Biochemist: Which surface does the binder cover on our target, an N-acetyltransferase from Actinomycetes?

Structural biologist: Mostly a stretch of beta strands, with an adjoining loop and a little helix. Structures and outcomes here are all computed, so statements about binding describe the quality of a modelled interface, untested by experiment.

Biochemist: The target sequence is: MENEISVVDAKERSRYEALDADGNLMGFVDYALHPGVISFLHAETLPDFRGRGVAGRIAVQSLDDARALGLRVKPACPYYQDFLAKHTEYADLVDAQ

The starting design, an 81-residue minibinder, is: SILERMLVDLDAEFQRLKRRLNELWDRLAALQARVKAKGSATGAEEAEDRKTKAQIEEVFRQIEANNDKYKATSDEIARLQ

Modelled complex:
Amino acid sequence: MENEISVVDAKERSRYEALDADGNLMGFVDYALHPGVISFLHAETLPDFRGRGVAGRIAVQSLDDARALGLRVKPACPYYQDFLAKHTEYADLVDAQ
Amino acid sequence: SILERMLVDLDAEFQRLKRRLNELWDRLAALQARVKAKGSATGAEEAEDRKTKAQIEEVFRQIEANNDKYKATSDEIARLQ
Repeated sequence: MENEISVVDAKERSRYEALDADGNLMGFVDYALHPGVISFLHAETLPDFRGRGVAGRIAVQSLDDARALGLRVKPACPYYQDFLAKHTEYADLVDAQ
Repeated sequence: SILERMLVDLDAEFQRLKRRLNELWDRLAALQARVKAKGSATGAEEAEDRKTKAQIEEVFRQIEANNDKYKATSDEIARLQ
């Protein structure tokens, strides 16, 4: 078994959170949700957890969720803009507006 | 520290921008639903649609600028520690 980063949608805070096995916050991505669209606004990886792929794990989970929920995506944060440019399998989700 | 207070202020501004974005999207969604229900848009409705979309784009620009400042400030704190 690998050490897995656990990603949860903290709906009450309107952000995705990455948690370690002990439940410590490793990073998060703030979002805004309206009918049919999720916008990813601000991403942060906490200093002690940088360099471990935390933001990428959040991006994969949040974009997979957006697809499953039929949401279009607006990438307002730099991490997601770069991620989507490199991961064209999610390009169909991007909201042209 | 001054830098830590700057991060607090940038987070408060981000939360304000997030609320503004939600307000504008609610406005746009309501407008578009009215147009869809009647099957066409008036000239005034088309103008409001364009204006609201432009306002949303401006808020995204402001969020991106806030992100840049936050990162720069956060990186500076890390260098000093």

The first round is W25F, in the binder's first helix. Trp25 hydrogen-bonds to target His34 and rests against both His34 and Lys74. What happens?

Structural biologist: Predicted affinity is much higher, and this becomes the working design. Phe25 lies against target Ala32 and His34, giving up the hydrogen bond and the Lys74 contact. The smaller ring probably fits this patch better. The gain comes even though binder Asp11 now sits near the like charge of target Glu44.

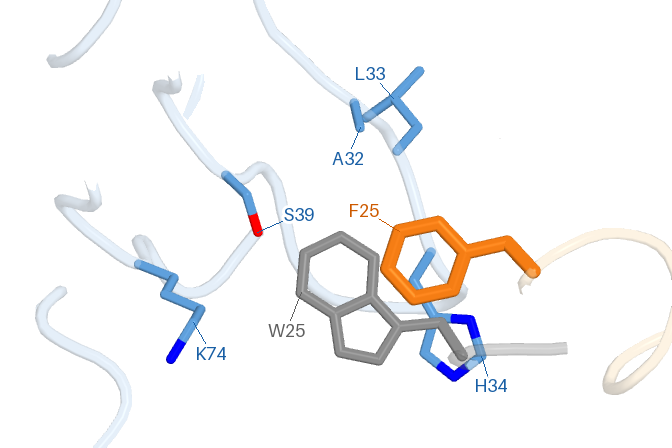
W25F beside target Ala32, His34 and Lys74, with the old side chain gray, the new one orange and target residues blue. These views use one predicted model apiece and draw its polar contacts as dashes; the text follows the consensus of the predictions, so the two can differ.

Biochemist: In the second helix, binder Tyr70 leans on target His42 and Glu44, hydrogen-bonding to the latter. What about Y70Q?

Structural biologist: The calculation favors it, so it joins W25F in the working design. Gln70 only grazes those two residues, and binder Asn67 loses a hydrogen bond to the backbone of target Ala76. The contacts don't explain the improvement.

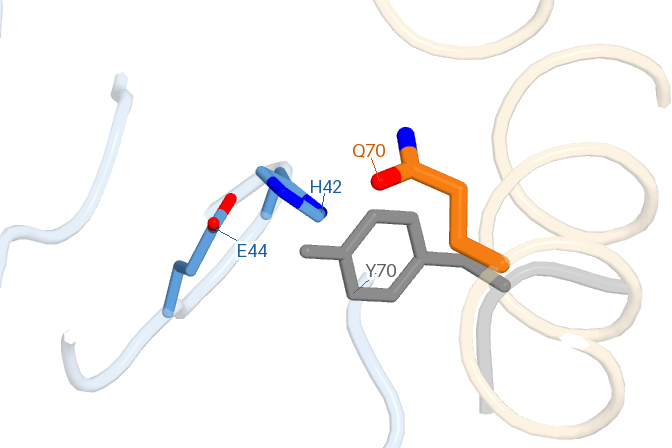
Y70Q beside target His42 and Glu44.

Biochemist: Binder Ile63, on the same helix, sits against target Leu41. How does I63F fare?

Structural biologist: It is strongly disfavored. Phe63 still meets Leu41, but binder Lys18 loses its salt bridge to target Asp30 and its hydrogen bonds to the backbone of Arg13 and Ser14. New contacts elsewhere with target His34 and Lys74 don't compensate. The bulkier ring may shift how the binder sits.

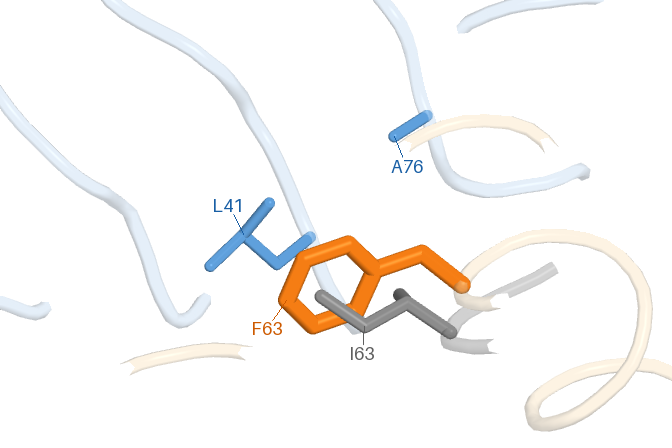
I63F with target Leu41 and Ala76.

Biochemist: F60Y adds a hydroxyl to binder Phe60, which reaches from the second helix to target Ser39, Lys74 and Ala76. Does it matter?

Structural biologist: Predicted affinity is about the same, and Phe60 stays. Tyrosine keeps those contacts and adds a hydrogen bond to Ser39, which may only repay the cost of taking the hydroxyl out of water.

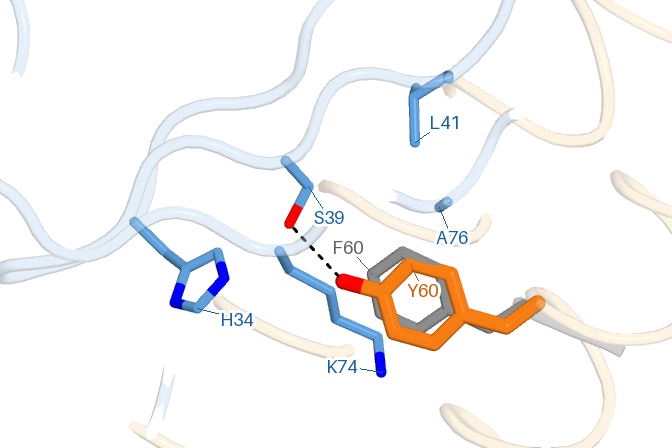
F60Y among target Ser39, Lys74 and Ala76.

Biochemist: Binder Lys18, in the first helix, pairs with target Asp30, touches Leu41 and bonds to the backbone of Arg13 and Ser14. What does K18H do?

Structural biologist: It lowers predicted affinity sharply. His18 still touches target Asp30 and Leu41 and finds the backbone of Tyr31, but the salt bridge and the earlier hydrogen bonds are gone. Shorter and mostly neutral, histidine probably cannot replace lysine's charged tip.

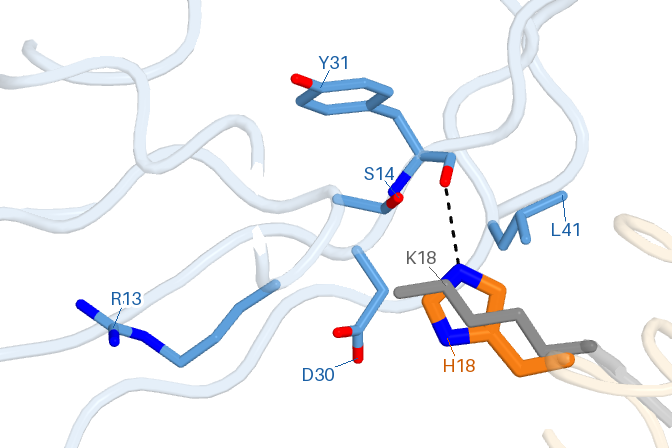
K18H with target Arg13, Ser14, Asp30, Tyr31 and Leu41.

Biochemist: F60E puts an acid where the binder's ring meets target Ser39, Lys74 and Ala76. What is the result?

Structural biologist: The calculation heavily disfavors it. Glu60 forms a salt bridge with Lys74, and binder Asn67 picks up target Cys77, but the ring's packing is lost. A charge pair seems a poor substitute for covering this surface.

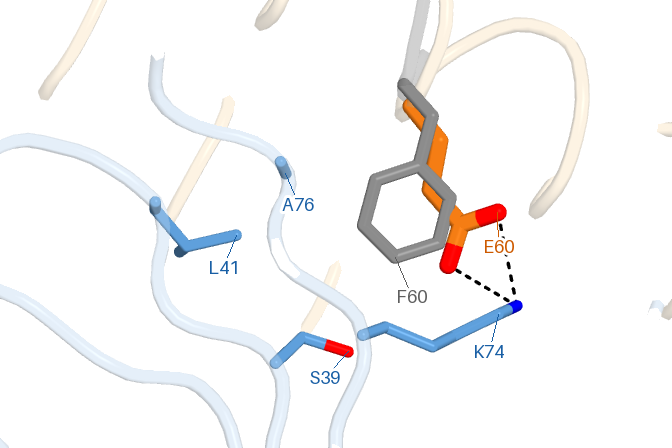
F60E near target Ser39, Lys74 and Ala76.

Biochemist: And F25K, replacing the binder's ring against target Ala32 and His34?

Structural biologist: Predicted affinity is far lower. The binder cannot be placed reliably, so I can't describe new contacts. Plausibly, a flexible, charged chain suits this patch poorly, especially with target Lys74 nearby.

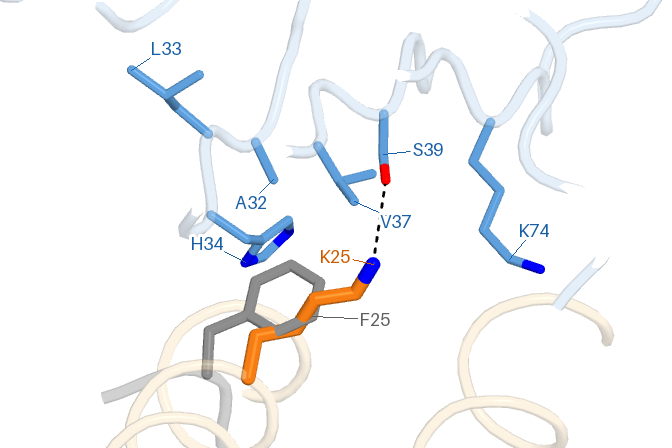
F25K with target Ala32, His34 and Lys74.

Biochemist: F25N swaps that same ring on target Ala32 and His34 for a small, neutral amide. How does that compare with the working design?

Structural biologist: It is disfavored, so Phe25 remains. Asn25 touches His34 but not Ala32, and binder Phe60 loses target Ser39, although the second helix gains contacts with target Lys74, Ala76 and Cys77. The amide likely offers too little nonpolar surface.

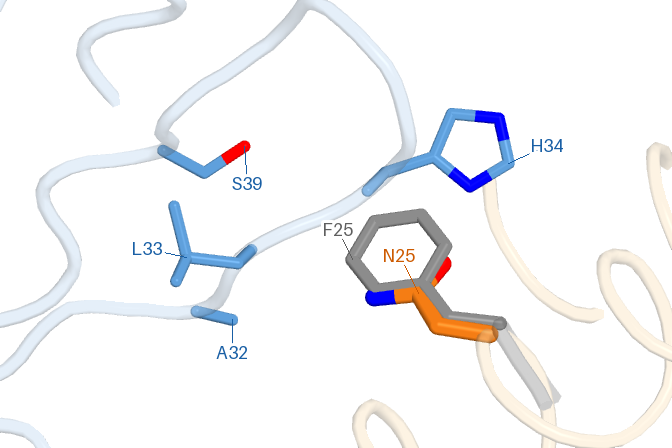
F25N beside target Ala32, His34 and Ser39.

Biochemist: What about K18Y, putting a phenol where the binder's lysine engages target Asp30 and the backbone of Arg13 and Ser14?

Structural biologist: Predicted affinity drops a long way. Tyr18 lies against target Asp30, Tyr31 and Leu41 and hydrogen-bonds to the backbone of Ser14 and Tyr31, while the second helix gains contacts with target Lys74 and Ala76. Apparently none of that replaces a positive charge beside Asp30.

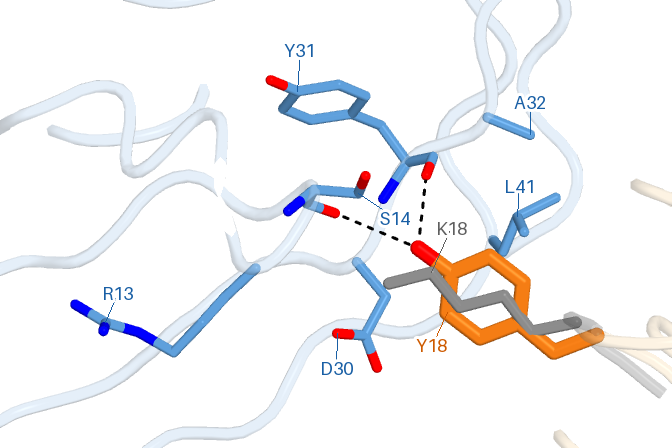
K18Y among target Ser14, Asp30, Tyr31 and Leu41.

Biochemist: One helical turn away, binder Phe14 covers target Asp30, Leu41 and His42. What follows from F14G?

Structural biologist: A much lower predicted affinity, with no dependable bound arrangement. Glycine removes the side chain and tends to destabilize helices, and either effect could be responsible.

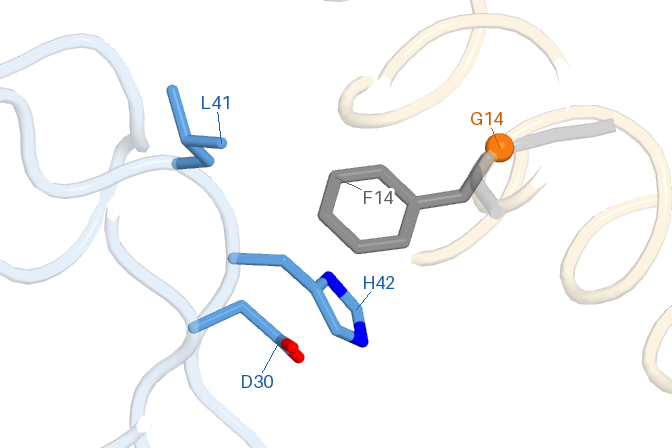
F14G laid onto the earlier design's pose, with target Asp30, Leu41 and His42.

Biochemist: I63N makes the binder's contact with target Leu41 polar. How does that round go?

Structural biologist: It is roughly a tie, and the working design keeps Ile63. Asn63 hydrogen-bonds to the backbone of target Leu41 and Ala76, perhaps offsetting the lost packing. Taken with I63F, this suggests that size matters more than polarity here.

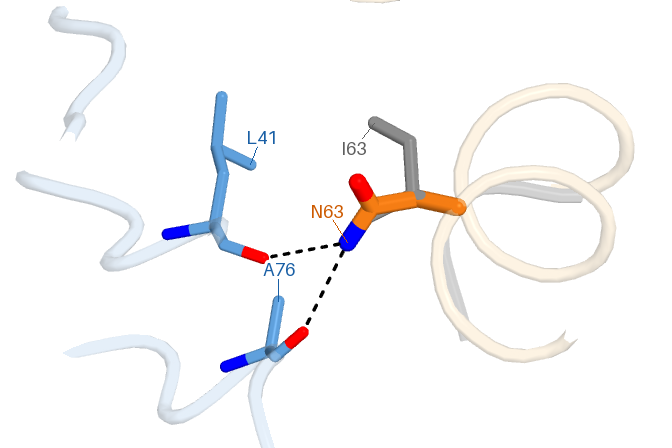
I63N beside target Leu41 and Ala76.

Biochemist: Binder Asn67, in the second helix, hydrogen-bonds to target His42 and the backbone of Leu41, and touches Pro78. What does N67E give?

Structural biologist: That change is strongly disfavored. Glu67 bonds to and rests against His42, but loses Leu41 and Pro78. Glutamate is longer and lacks the amide's hydrogen-bond donor, so it probably cannot meet the backbone in the same way.

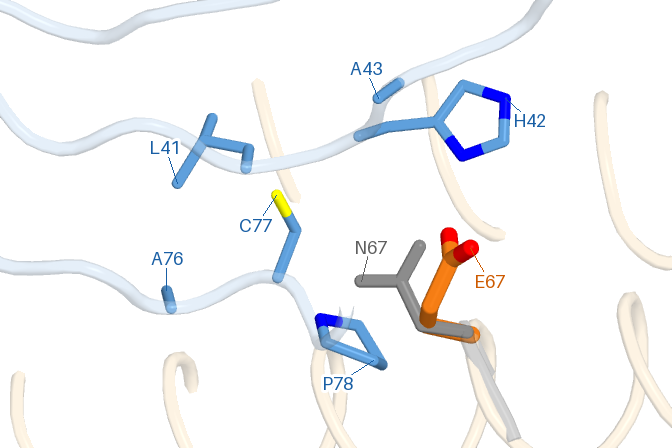
N67E with target Leu41, His42 and Pro78.

Biochemist: K18I places a branched hydrocarbon where the binder's lysine touches target Leu41 and pairs with Asp30. What is predicted?

Structural biologist: Far lower computed affinity, and the binder's placement is uncertain. Isoleucine's side chain can form neither a salt bridge nor hydrogen bonds, which is the likely cause.

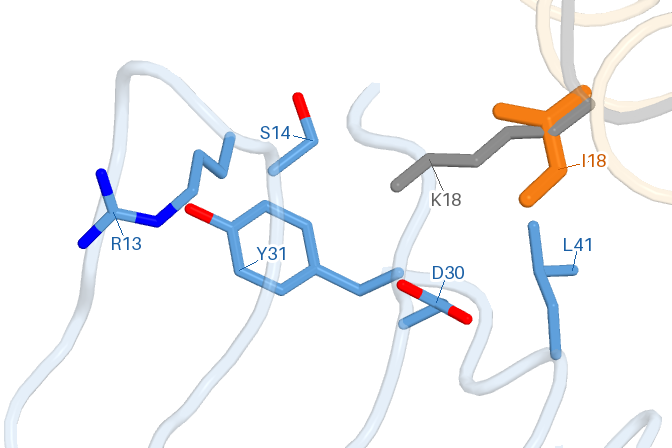
K18I near target Arg13, Ser14, Asp30 and Leu41.

Biochemist: And K18D, reversing the binder's charge opposite target Asp30?

Structural biologist: The calculation disfavors it severely and offers no trustworthy pose. Presumably attraction to Asp30 turns into repulsion, and the backbone bonds go too.

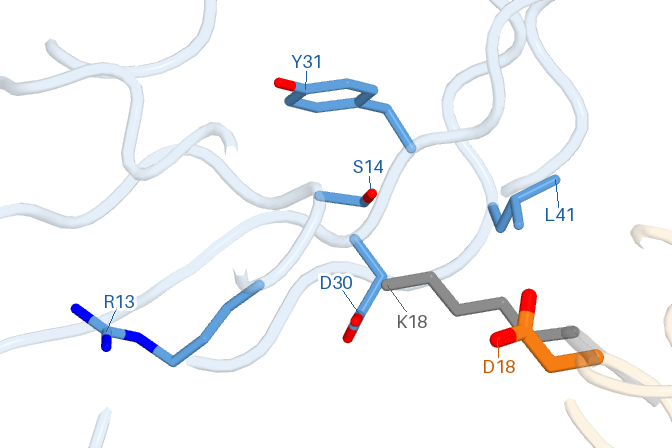
K18D laid onto the earlier design's pose, with target Arg13, Ser14 and Asp30.

Biochemist: Binder Asn22, in the first helix, just brushes target Ala32 and Leu33. How does N22D do?

Structural biologist: Predicted affinity is lower, so Asn22 is kept. Asp22 makes only glancing contact with target Ala32 and His34, which leaves the loss unexplained.

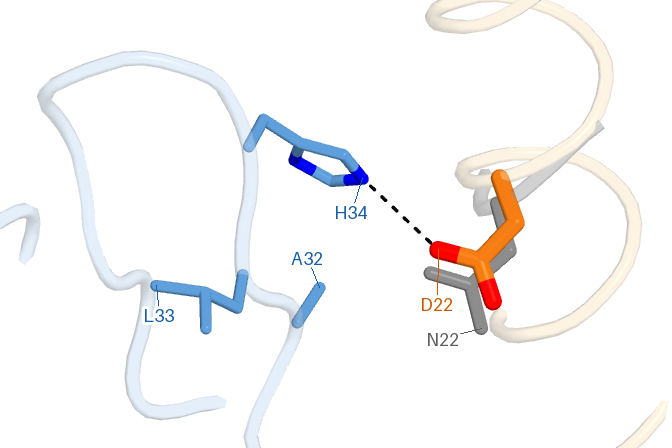
N22D beside target Ala32, Leu33 and His34.

Biochemist: F60Q replaces the binder's ring on target Ser39, Lys74 and Ala76 with a neutral amide. What happens?

Structural biologist: Predicted affinity falls steeply. Gln60 scarcely reaches Lys74 and loses the other contacts. Since tyrosine is tolerated and glutamate is not, this site appears to want an aromatic ring.

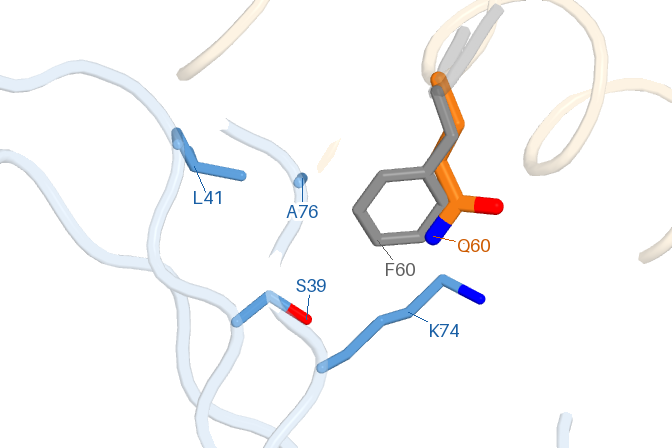
F60Q with target Ser39, Lys74 and Ala76.

Biochemist: Which design ranks best overall?

Structural biologist: W25F+Y70Q, with a confidently modelled interface and much higher predicted affinity than the start. Its sequence is: SILERMLVDLDAEFQRLKRRLNELFDRLAALQARVKAKGSATGAEEAEDRKTKAQIEEVFRQIEANNDKQKATSDEIARLQ

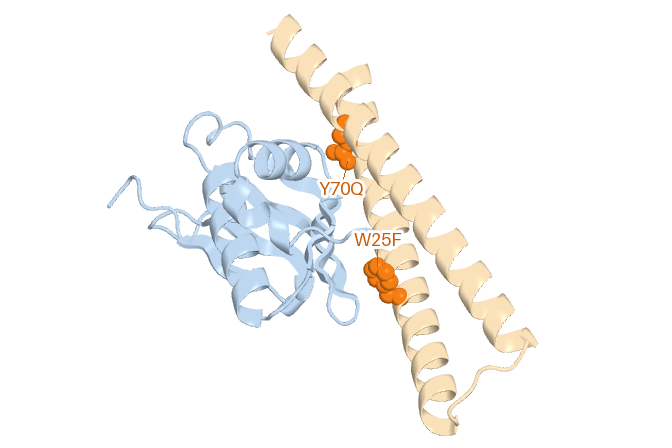
The final complex, with the target pale blue, the binder pale orange and the W25F+Y70Q side chains as orange spheres.

Biochemist: So what does this target want from a binder?

Structural biologist: The predictions favor nonpolar cover over target Leu41, supplied by binder Phe14, Leu21 and Ile63. They also favor a compact aromatic ring at binder position 25, against target Ala32 and His34, and phenylalanine or tyrosine at 60, against target Ser39, Lys74 and Ala76. The polar anchors are binder Lys18, reaching target Asp30 and nearby backbone, and binder Asn67, bonding to target His42 and the Leu41 backbone.

Elsewhere on the binder, position 63 accepts isoleucine or asparagine but not the larger phenylalanine, and glutamine is preferred to tyrosine at 70. The predictions argue against replacing Lys18, removing the rings at 14, 25 or 60, or putting acids at 22 or 67. In these models, an added hydrogen bond or salt bridge does not make up for losing one of those rings or anchors.